# Mutating a minibinder against an Elusimicrobiota flavodoxin

The starting design was a 66-residue, three-helix minibinder modelled against a flavodoxin from Elusimicrobiota.

Target sequence: MAKKVLVLTGSPRQLGNSALLADAFIQGVKAAGHTAQVFETAFHPVLPCKACDKCWTTGKPCVFKDDFEKLAPMLEEADVLVLCTPLYWFNMTAQLKAAVDKLYAYMKPNAPRKLKIKECVLLSAAEGNEQDGDYEGLKATYKAIADYLKWTDRGMILAGGTWDAGDVIKTGKLKEALELGRTL

Starting binder: GVKELRRLLRSLIRNASDKEKVKKLKKKFKEFVEKNKDEFEDFEGVDLDEFLDDIVEFYKDTKADN

Predicted complex (target, then binder):
Amino acid sequence: MAKKVLVLTGSPRQLGNSALLADAFIQGVKAAGHTAQVFETAFHPVLPCKACDKCWTTGKPCVFKDDFEKLAPMLEEADVLVLCTPLYWFNMTAQLKAAVDKLYAYMKPNAPRKLKIKECVLLSAAEGNEQDGDYEGLKATYKAIADYLKWTDRGMILAGGTWDAGDVIKTGKLKEALELGRTL
Amino acid sequence: GVKELRRLLRSLIRNASDKEKVKKLKKKFKEFVEKNKDEFEDFEGVDLDEFLDDIVEFYKDTKADN
Repeated sequence: MAKKVLVLTGSPRQLGNSALLADAFIQGVKAAGHTAQVFETAFHPVLPCKACDKCWTTGKPCVFKDDFEKLAPMLEEADVLVLCTPLYWFNMTAQLKAAVDKLYAYMKPNAPRKLKIKECVLLSAAEGNEQDGDYEGLKATYKAIADYLKWTDRGMILAGGTWDAGDVIKTGKLKEALELGRTL
Repeated sequence: GVKELRRLLRSLIRNASDKEKVKKLKKKFKEFVEKNKDEFEDFEGVDLDEFLDDIVEFYKDTKADN
């Protein structure tokens, strides 16, 4: 059965290496007969969660006016959530994390809005390297989210040693991302 | 801006096996970046021809659902 894949990107760089990973992954997703949507948090601001709990009582995704209003229906239709980010201070970008924090709207068993996401993927490209421990924080954060929400981790593609736009092309990680998308 | 450059890249990816379309799309991409140089700091120090050629080379044999 065809899956609806939602890719959340965190990079403020238009053609940064993590965005190129997402492009290759999406090509694989479509080749497998799935659909993909992209939400670029760096260019569609989602404000930090205020922990006010009003999303649970009003039925709105958030009571504050931001681009979570657009993101929420995309999350609610998705079967697979993909986080795609560089490393900014050893974790996802602030803009991506702000969007992830709004998952708070779905946390109560009786929350008025529901997710059907069952699978997740992590895509990242950074100057640092996995061998140097530079990805440990991002991996731990991603795994904790997946475990808490009971999402099946379908894989992580973590590219290191990427500085300039296009560096990721030479790493072989685009092929890995494409193949991961093809196997969903 | 950013949306238009992303659209050009996606179009280049979709058409990577079509030499005529690749030629046109690379030219459009380069012209757009040059005309908007201050907006696209990401390309400072990047060989744009090499960048686009590497993209095309990766995708040209994968377009057929491989």

The binder's first helix lay across the target's Q14 and L15 and reached D23, while binder F29, D42 and F43 gathered around the same R13–L15 loop. Its third helix ran along target L20, A24 and Q27 and the stretch from A165 to K175.

All structures and binding outcomes here were computed, not measured. Each variant was built on, and compared with, the best design so far, called the working design.

## I13L and F58L

I13L with F58L ranked far lower, and the model could not place the binder reliably. Binder I13 had rested against target D23, and F58 against target L174 and K175. Leucine may have been too small to replace that ring, though either mutation could have been responsible.

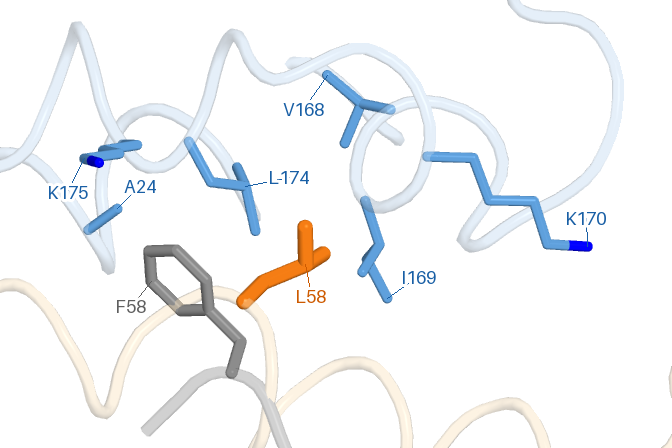
F58L laid onto the earlier pose near target L174 and K175, with the old side chain gray, the new one orange and target residues blue. Throughout, dashed lines are the polar contacts of just the one model drawn; some don't hold up in repeat predictions, and the text doesn't count them.

## D42E, F43M and V46I

D42E, F43M and V46I were favored by the calculation and entered the working design. Binder E42 gave up the aspartate's salt bridge to target R13 but stayed against that residue and hydrogen-bonded to the backbone of L15, plausibly thanks to its longer reach. Binder M43 kept the contact with target L15, and I46 sat more firmly on target D164 than valine had.

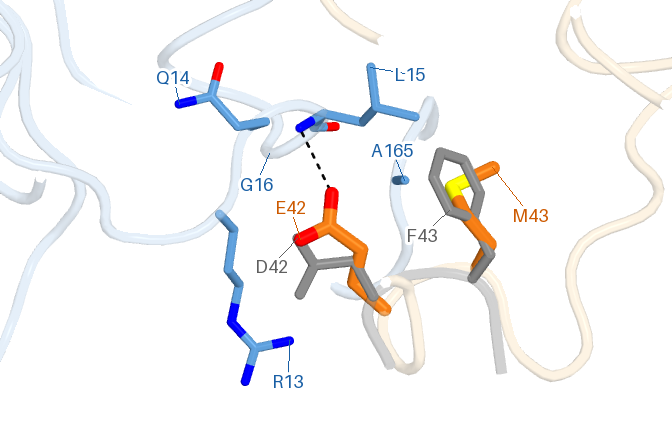
D42E and F43M beside target R13, Q14 and L15.

## I46M, E50F and I55K

Combining I46M, E50F and I55K gave a much lower rank and no dependable pose. E50F removed the charge that had paired with target K170, while I55K put a charge where the binder had met the hydrophobic target I169. Both were plausible costs.

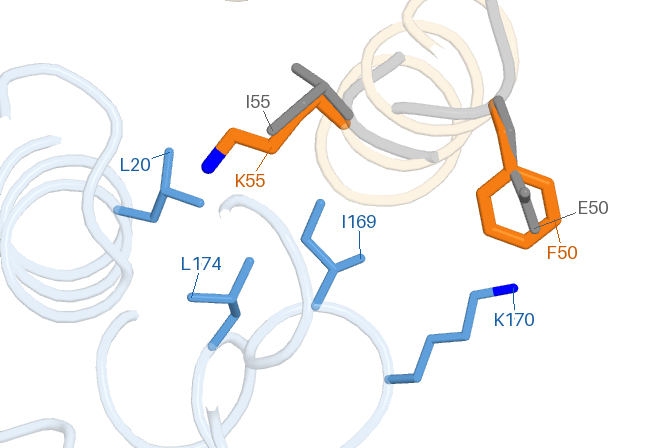
I55K and E50F laid onto the earlier pose near target I169 and K170.

## K3N, R6D, T62W and A64D

The set K3N, R6D, T62W and A64D was strongly disfavored, leaving the binding mode uncertain. Binder R6 had formed a salt bridge with target D23 and a hydrogen bond to the Q14 backbone. Binder T62 had hydrogen-bonded to target Q27, where a bulky tryptophan may not have fitted. The individual effects could not be separated.

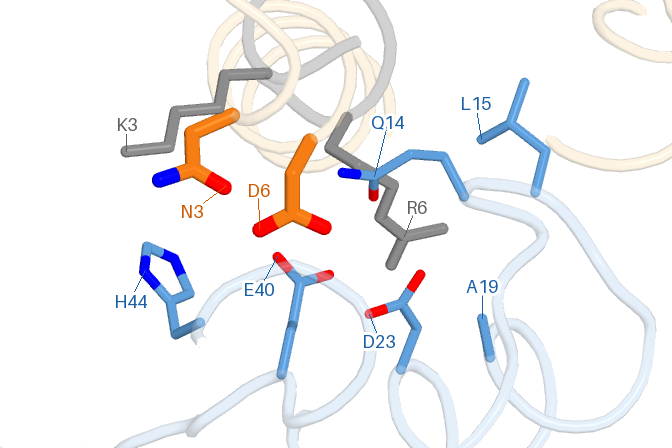
R6D and K3N near target Q14, D23 and H44.

## L5F and N66E

With L5F and N66E, the design ranked lower. Binder F5 touched target Q14 as well as L15, but binder F29 lost its contact with L15, suggesting that the new ring crowded its neighbor. At the binder's tail, E66 lay against target A31.

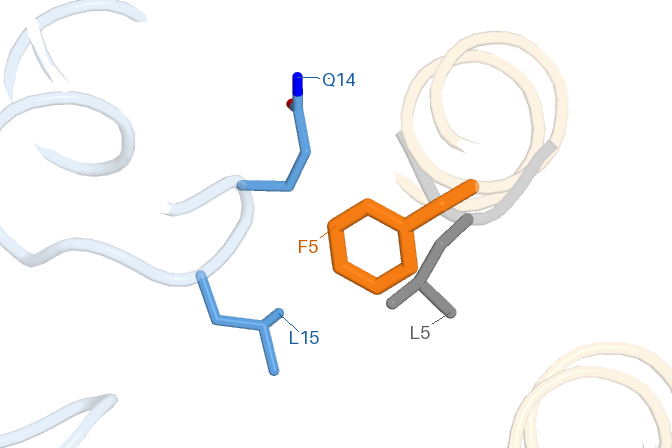
L5F beside target Q14 and L15.

## L5G, R6T, R10D and Y59L

L5G, R6T, R10D and Y59L together ranked far lower, with no trustworthy placement. The mutations removed the side chains through which binder L5 and R6 had held target Q14, L15 and D23. They also took away the Y59 ring from target A24 and Q27, so both ends of the interface probably suffered.

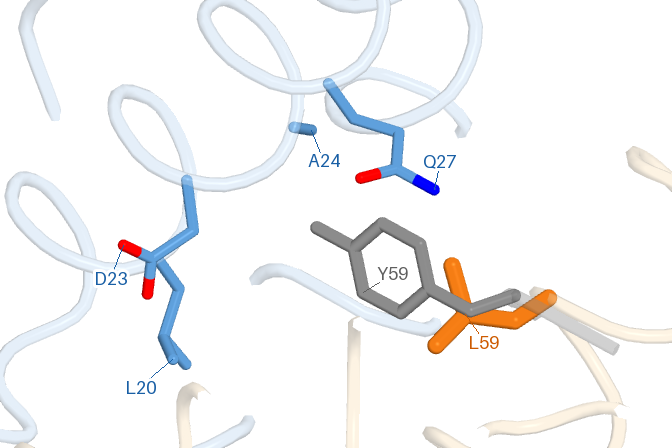
Y59L laid onto the earlier pose near target A24 and Q27.

## F40M and F51Y

F40M plus F51Y ranked higher, and both were carried forward. Binder Y51 kept the phenylalanine's contacts with target L20, A165 and G166, traded I169 for L15, and hydrogen-bonded to the L15 backbone. A hydroxyl that anchored an already well-placed ring was the likeliest explanation, since binder M40 only grazed target Q14.

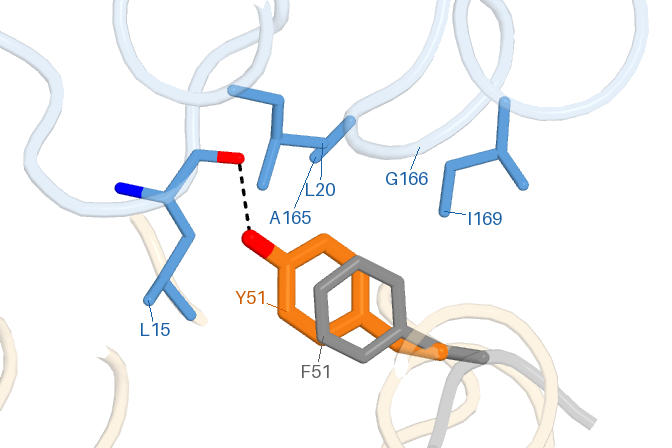
F51Y among target L15, L20, A165 and G166.

## R10E, F58L and Y59R

The combination of R10E, F58L and Y59R was disfavored, and the binder adopted a different pose. Binder R10 had been paired with target D23; now R59 took that partner and reached Q14 and L15. Binder L58 moved to target I26 and V38, far from the ring's former place on L174 and K175. The aromatic pair may have helped hold the third helix in position.

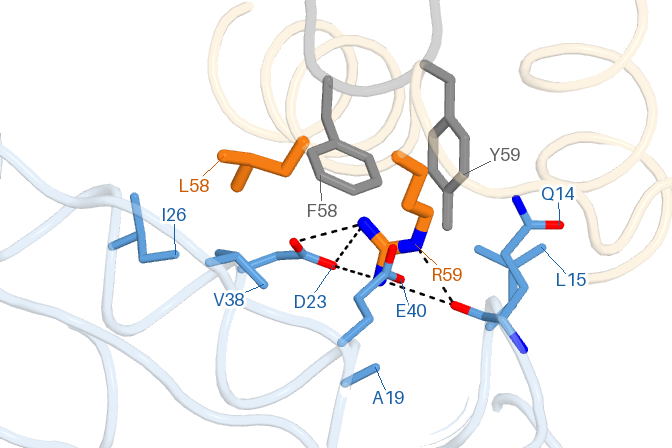
Y59R and F58L near target Q14, D23, I26 and V38, with the old binder laid onto the new pose.

## R6L and F29Y

R6L and F29Y ranked much lower. Binder L6 touched target Q14 and L15 but could make neither the arginine's backbone hydrogen bond nor its salt bridge to D23. Binder Y29 only brushed target L15, which phenylalanine had contacted firmly. The polar losses and the looser fit may both have mattered.

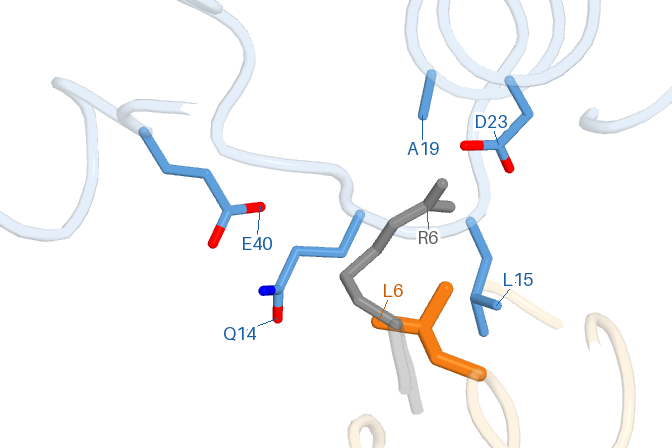
R6L near target Q14, L15 and D23.

## L5A, Y51R, F58Q and K63R

For L5A, Y51R, F58Q and K63R, the rank fell sharply and no reliable complex emerged. Binder Y51 had covered target L15, L20, A165 and G166, and F58 had covered L174 and K175. Flexible, polar side chains were probably poor substitutes for rings on these largely nonpolar surfaces.

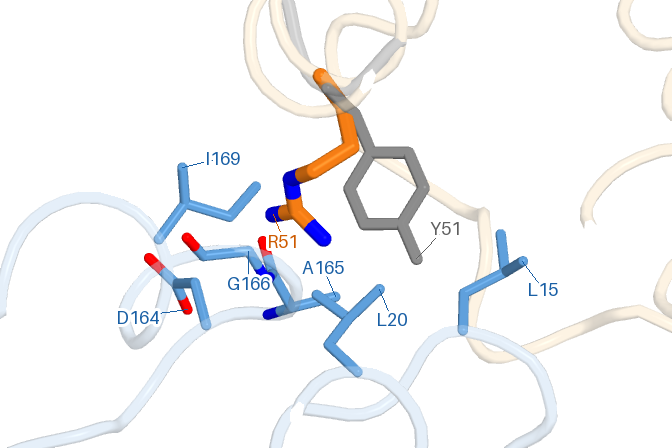
Y51R laid onto the earlier pose near target L15, L20, A165 and G166.

## L5A and D54G

L5A paired with D54G was favored and became part of the working design. Both smaller residues made less contact, binder A5 merely skimming target L15 and G54 skimming I169. However, binder V2, R6 and L9 all gained contact with target L15, so trimming may have let the first helix settle around it. The result also suggested that L5A had not been the main problem in the previous variant.

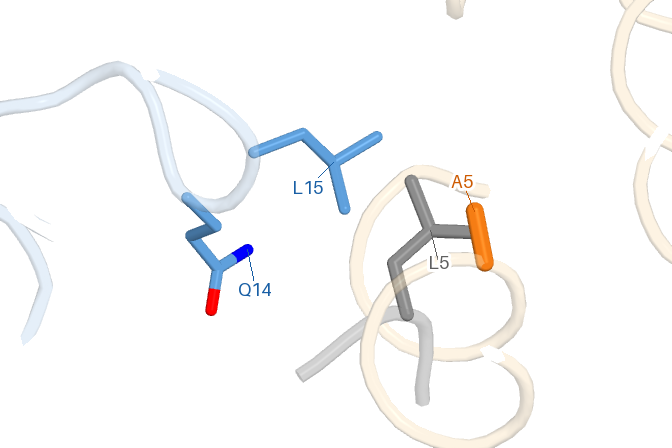
L5A beside target Q14 and L15.

## I46V and K63E

I46V and K63E left the rank essentially unchanged and were not kept. Binder V46 had only a light hold on target D164 and A165, and E63 lost the lysine's faint contact with target Q27. Neither contact appeared to contribute much.

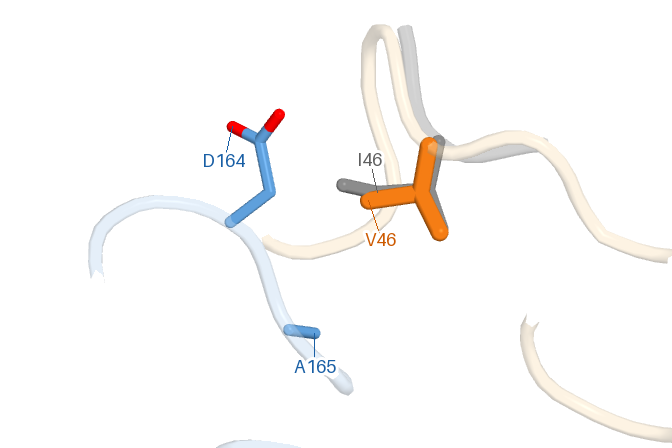
I46V next to target D164 and A165.

## L9R, F29V and Y59N

The calculation put L9R, F29V and Y59N far below the working design. Binder R9 gained a salt bridge to target D23 and a hydrogen bond to the Q14 backbone, but binder R6 lost its own bond to that backbone. Binder V29 no longer reached target L15, and N59 bonded to Q27 in place of the A24 backbone. The new polar contacts apparently could not make up for the missing rings.

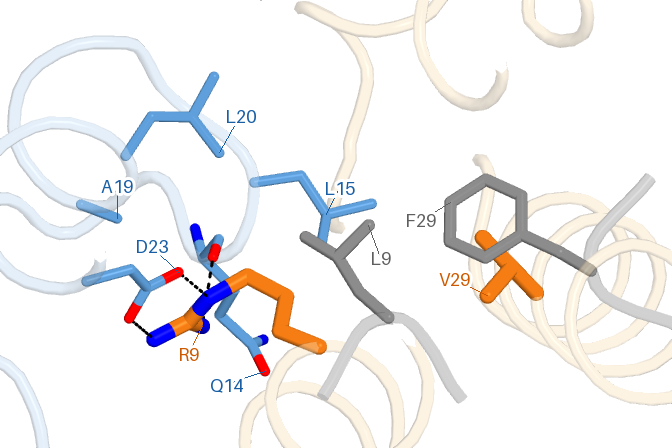
L9R and F29V near target Q14, L15 and D23.

## E42M and Y51I

E42M with Y51I was heavily disfavored. Binder M42 still touched target R13 but lost the glutamate's L15 contact and its hydrogen bond to the Q14 backbone. Binder I51 stayed on target A165 and G166 while losing L20 and the bond to the L15 backbone. Nonpolar contact alone seemed insufficient along this loop.

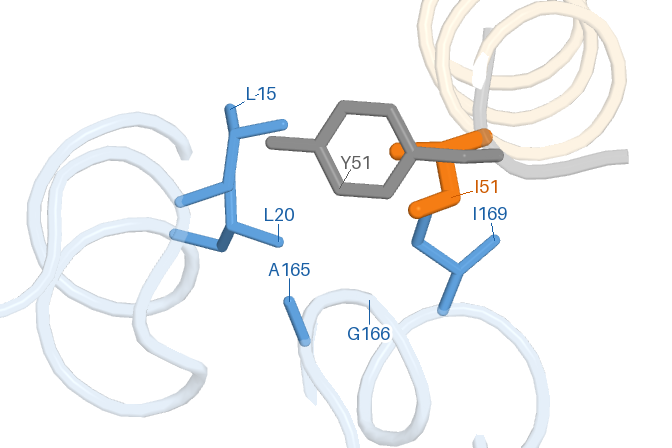
Y51I among target L15, L20, A165 and G166.

## I13K, E50Y and Y59H

I13K, E50Y and Y59H ranked far lower. Binder K13 gained a salt bridge to target D23, while Y50 lay against target K170 without the former charge pairing. Binder H59 hydrogen-bonded to target Q27 in place of the A24 backbone. As with asparagine, a smaller, polar residue at position 59 may have covered this helix poorly.

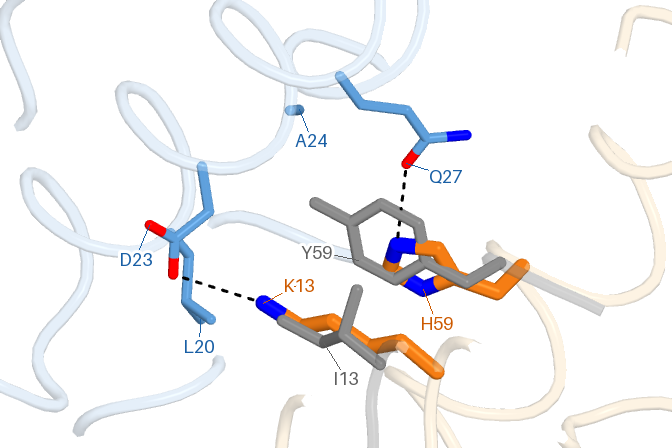
Y59H and I13K near target D23, A24 and Q27.

## R6K, E42D, I46E and N66Q

A variant carrying R6K, E42D, I46E and N66Q ranked lower. Binder K6 and D42 both lost their hydrogen bonds to the target's Q14 backbone, and K6 also failed to pair with D23. Binder E46 brought a negative charge close to target D164, which was probably repulsive. Keeping the charges at positions 6 and 42 did not preserve their interactions.

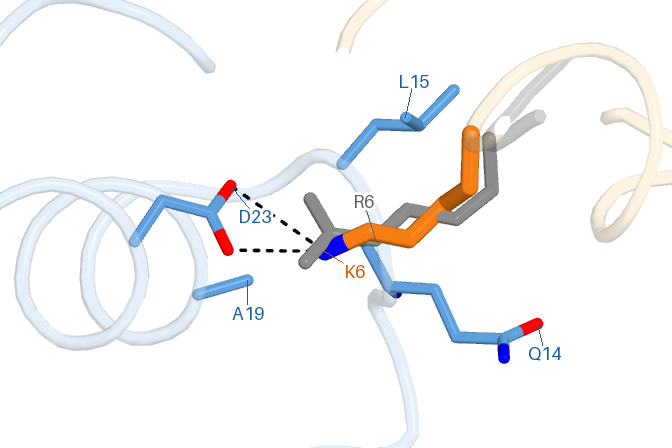
R6K near target Q14, L15 and D23.

## R6E and E42Q

R6E together with E42Q ranked about level with the working design, which was retained. Binder E6 lost the arginine's hydrogen bond and salt bridge and sat near the similarly charged target E40. Binder Q42, whose amide can both donate and accept hydrogen bonds, engaged the backbone of target Q14 and L15 and the Q14 side chain. That may have offset the losses. R6 was therefore not indispensable, which cautioned against blaming it alone for earlier declines.

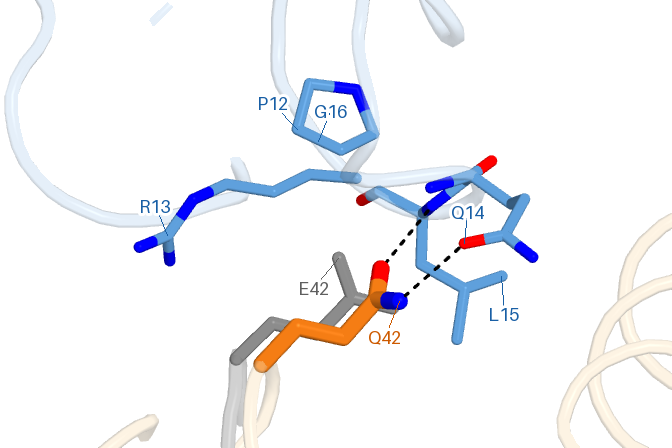
E42Q beside target R13, Q14 and L15.

## K3R, V56A, Y59F and K63H

K3R, V56A, Y59F and K63H were favored by the calculation and kept. Binder F59 gave up the hydrogen bond to the target's A24 backbone but lay across D23, A24 and Q27, suggesting that the ring mattered more than the hydroxyl. Binder H63 rested on target Q27 and hydrogen-bonded to it, where lysine had hardly reached. Binder R3 and A56 made little or no contact, so positions 59 and 63 were the likelier contributors.

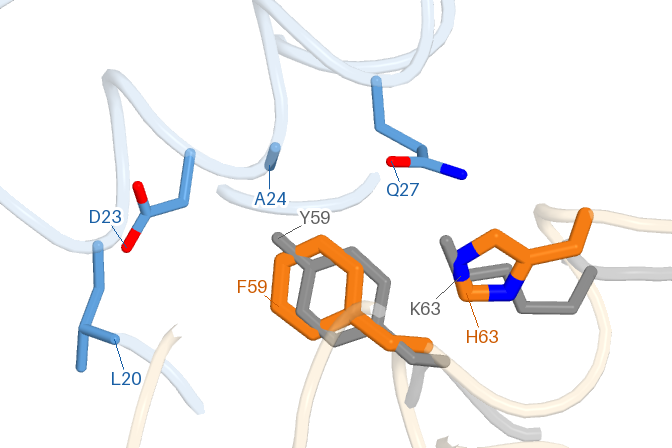
Y59F and K63H beside target D23, A24 and Q27.

## The final design and what the target wants

That last variant was the best overall, ranking far above the start with a confidently predicted interface. It carried K3R, L5A, F40M, D42E, F43M, V46I, F51Y, D54G, V56A, Y59F and K63H.

Final binder: GVREARRLLRSLIRNASDKEKVKKLKKKFKEFVEKNKDEMEEMEGIDLDEYLDGIAEFFKDTHADN

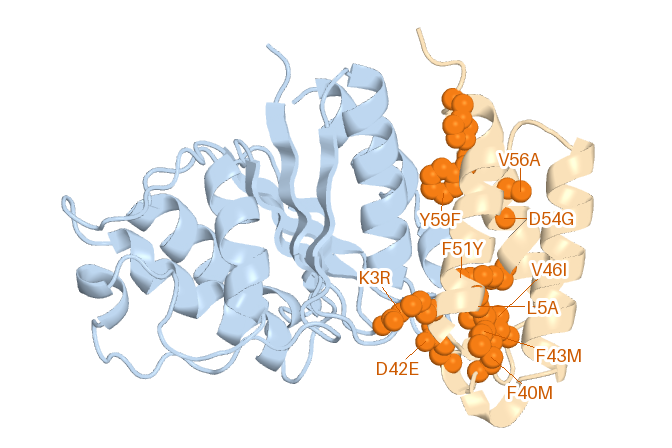
The final complex, with the target pale blue, the binder pale orange and side chains that differ from the start as orange spheres.

Every variant combined mutations, so preferences at single positions remain inferences. Around the target's R13–L15 loop, the predictions favor hydrophobic contact with L15 together with hydrogen bonds to the backbone. Binder V2, L9, F29 and M43 supplied the hydrophobic contact, with alanine at position 5 apparently leaving them room. Glutamate or glutamine at binder position 42 and tyrosine at 51 supplied the hydrogen bonds. Binder R6 added another and paired with target D23, although it could be replaced when Q42 was present.

Along the target's helices, the predictions favor large aromatic rings, with binder F58 against L174, K175 and L178, and F59 across D23, A24 and Q27. Supporting contacts came from binder E50 with target K170, I55 with L20, and T62 and H63 with Q27.

The predictions argue against nonaromatic or strongly polar replacements at binder positions 51, 58 and 59, changes to F29, extra bulk at 5, and an acidic residue facing target D164. New salt bridges to target D23 did not rescue variants that gave up these features.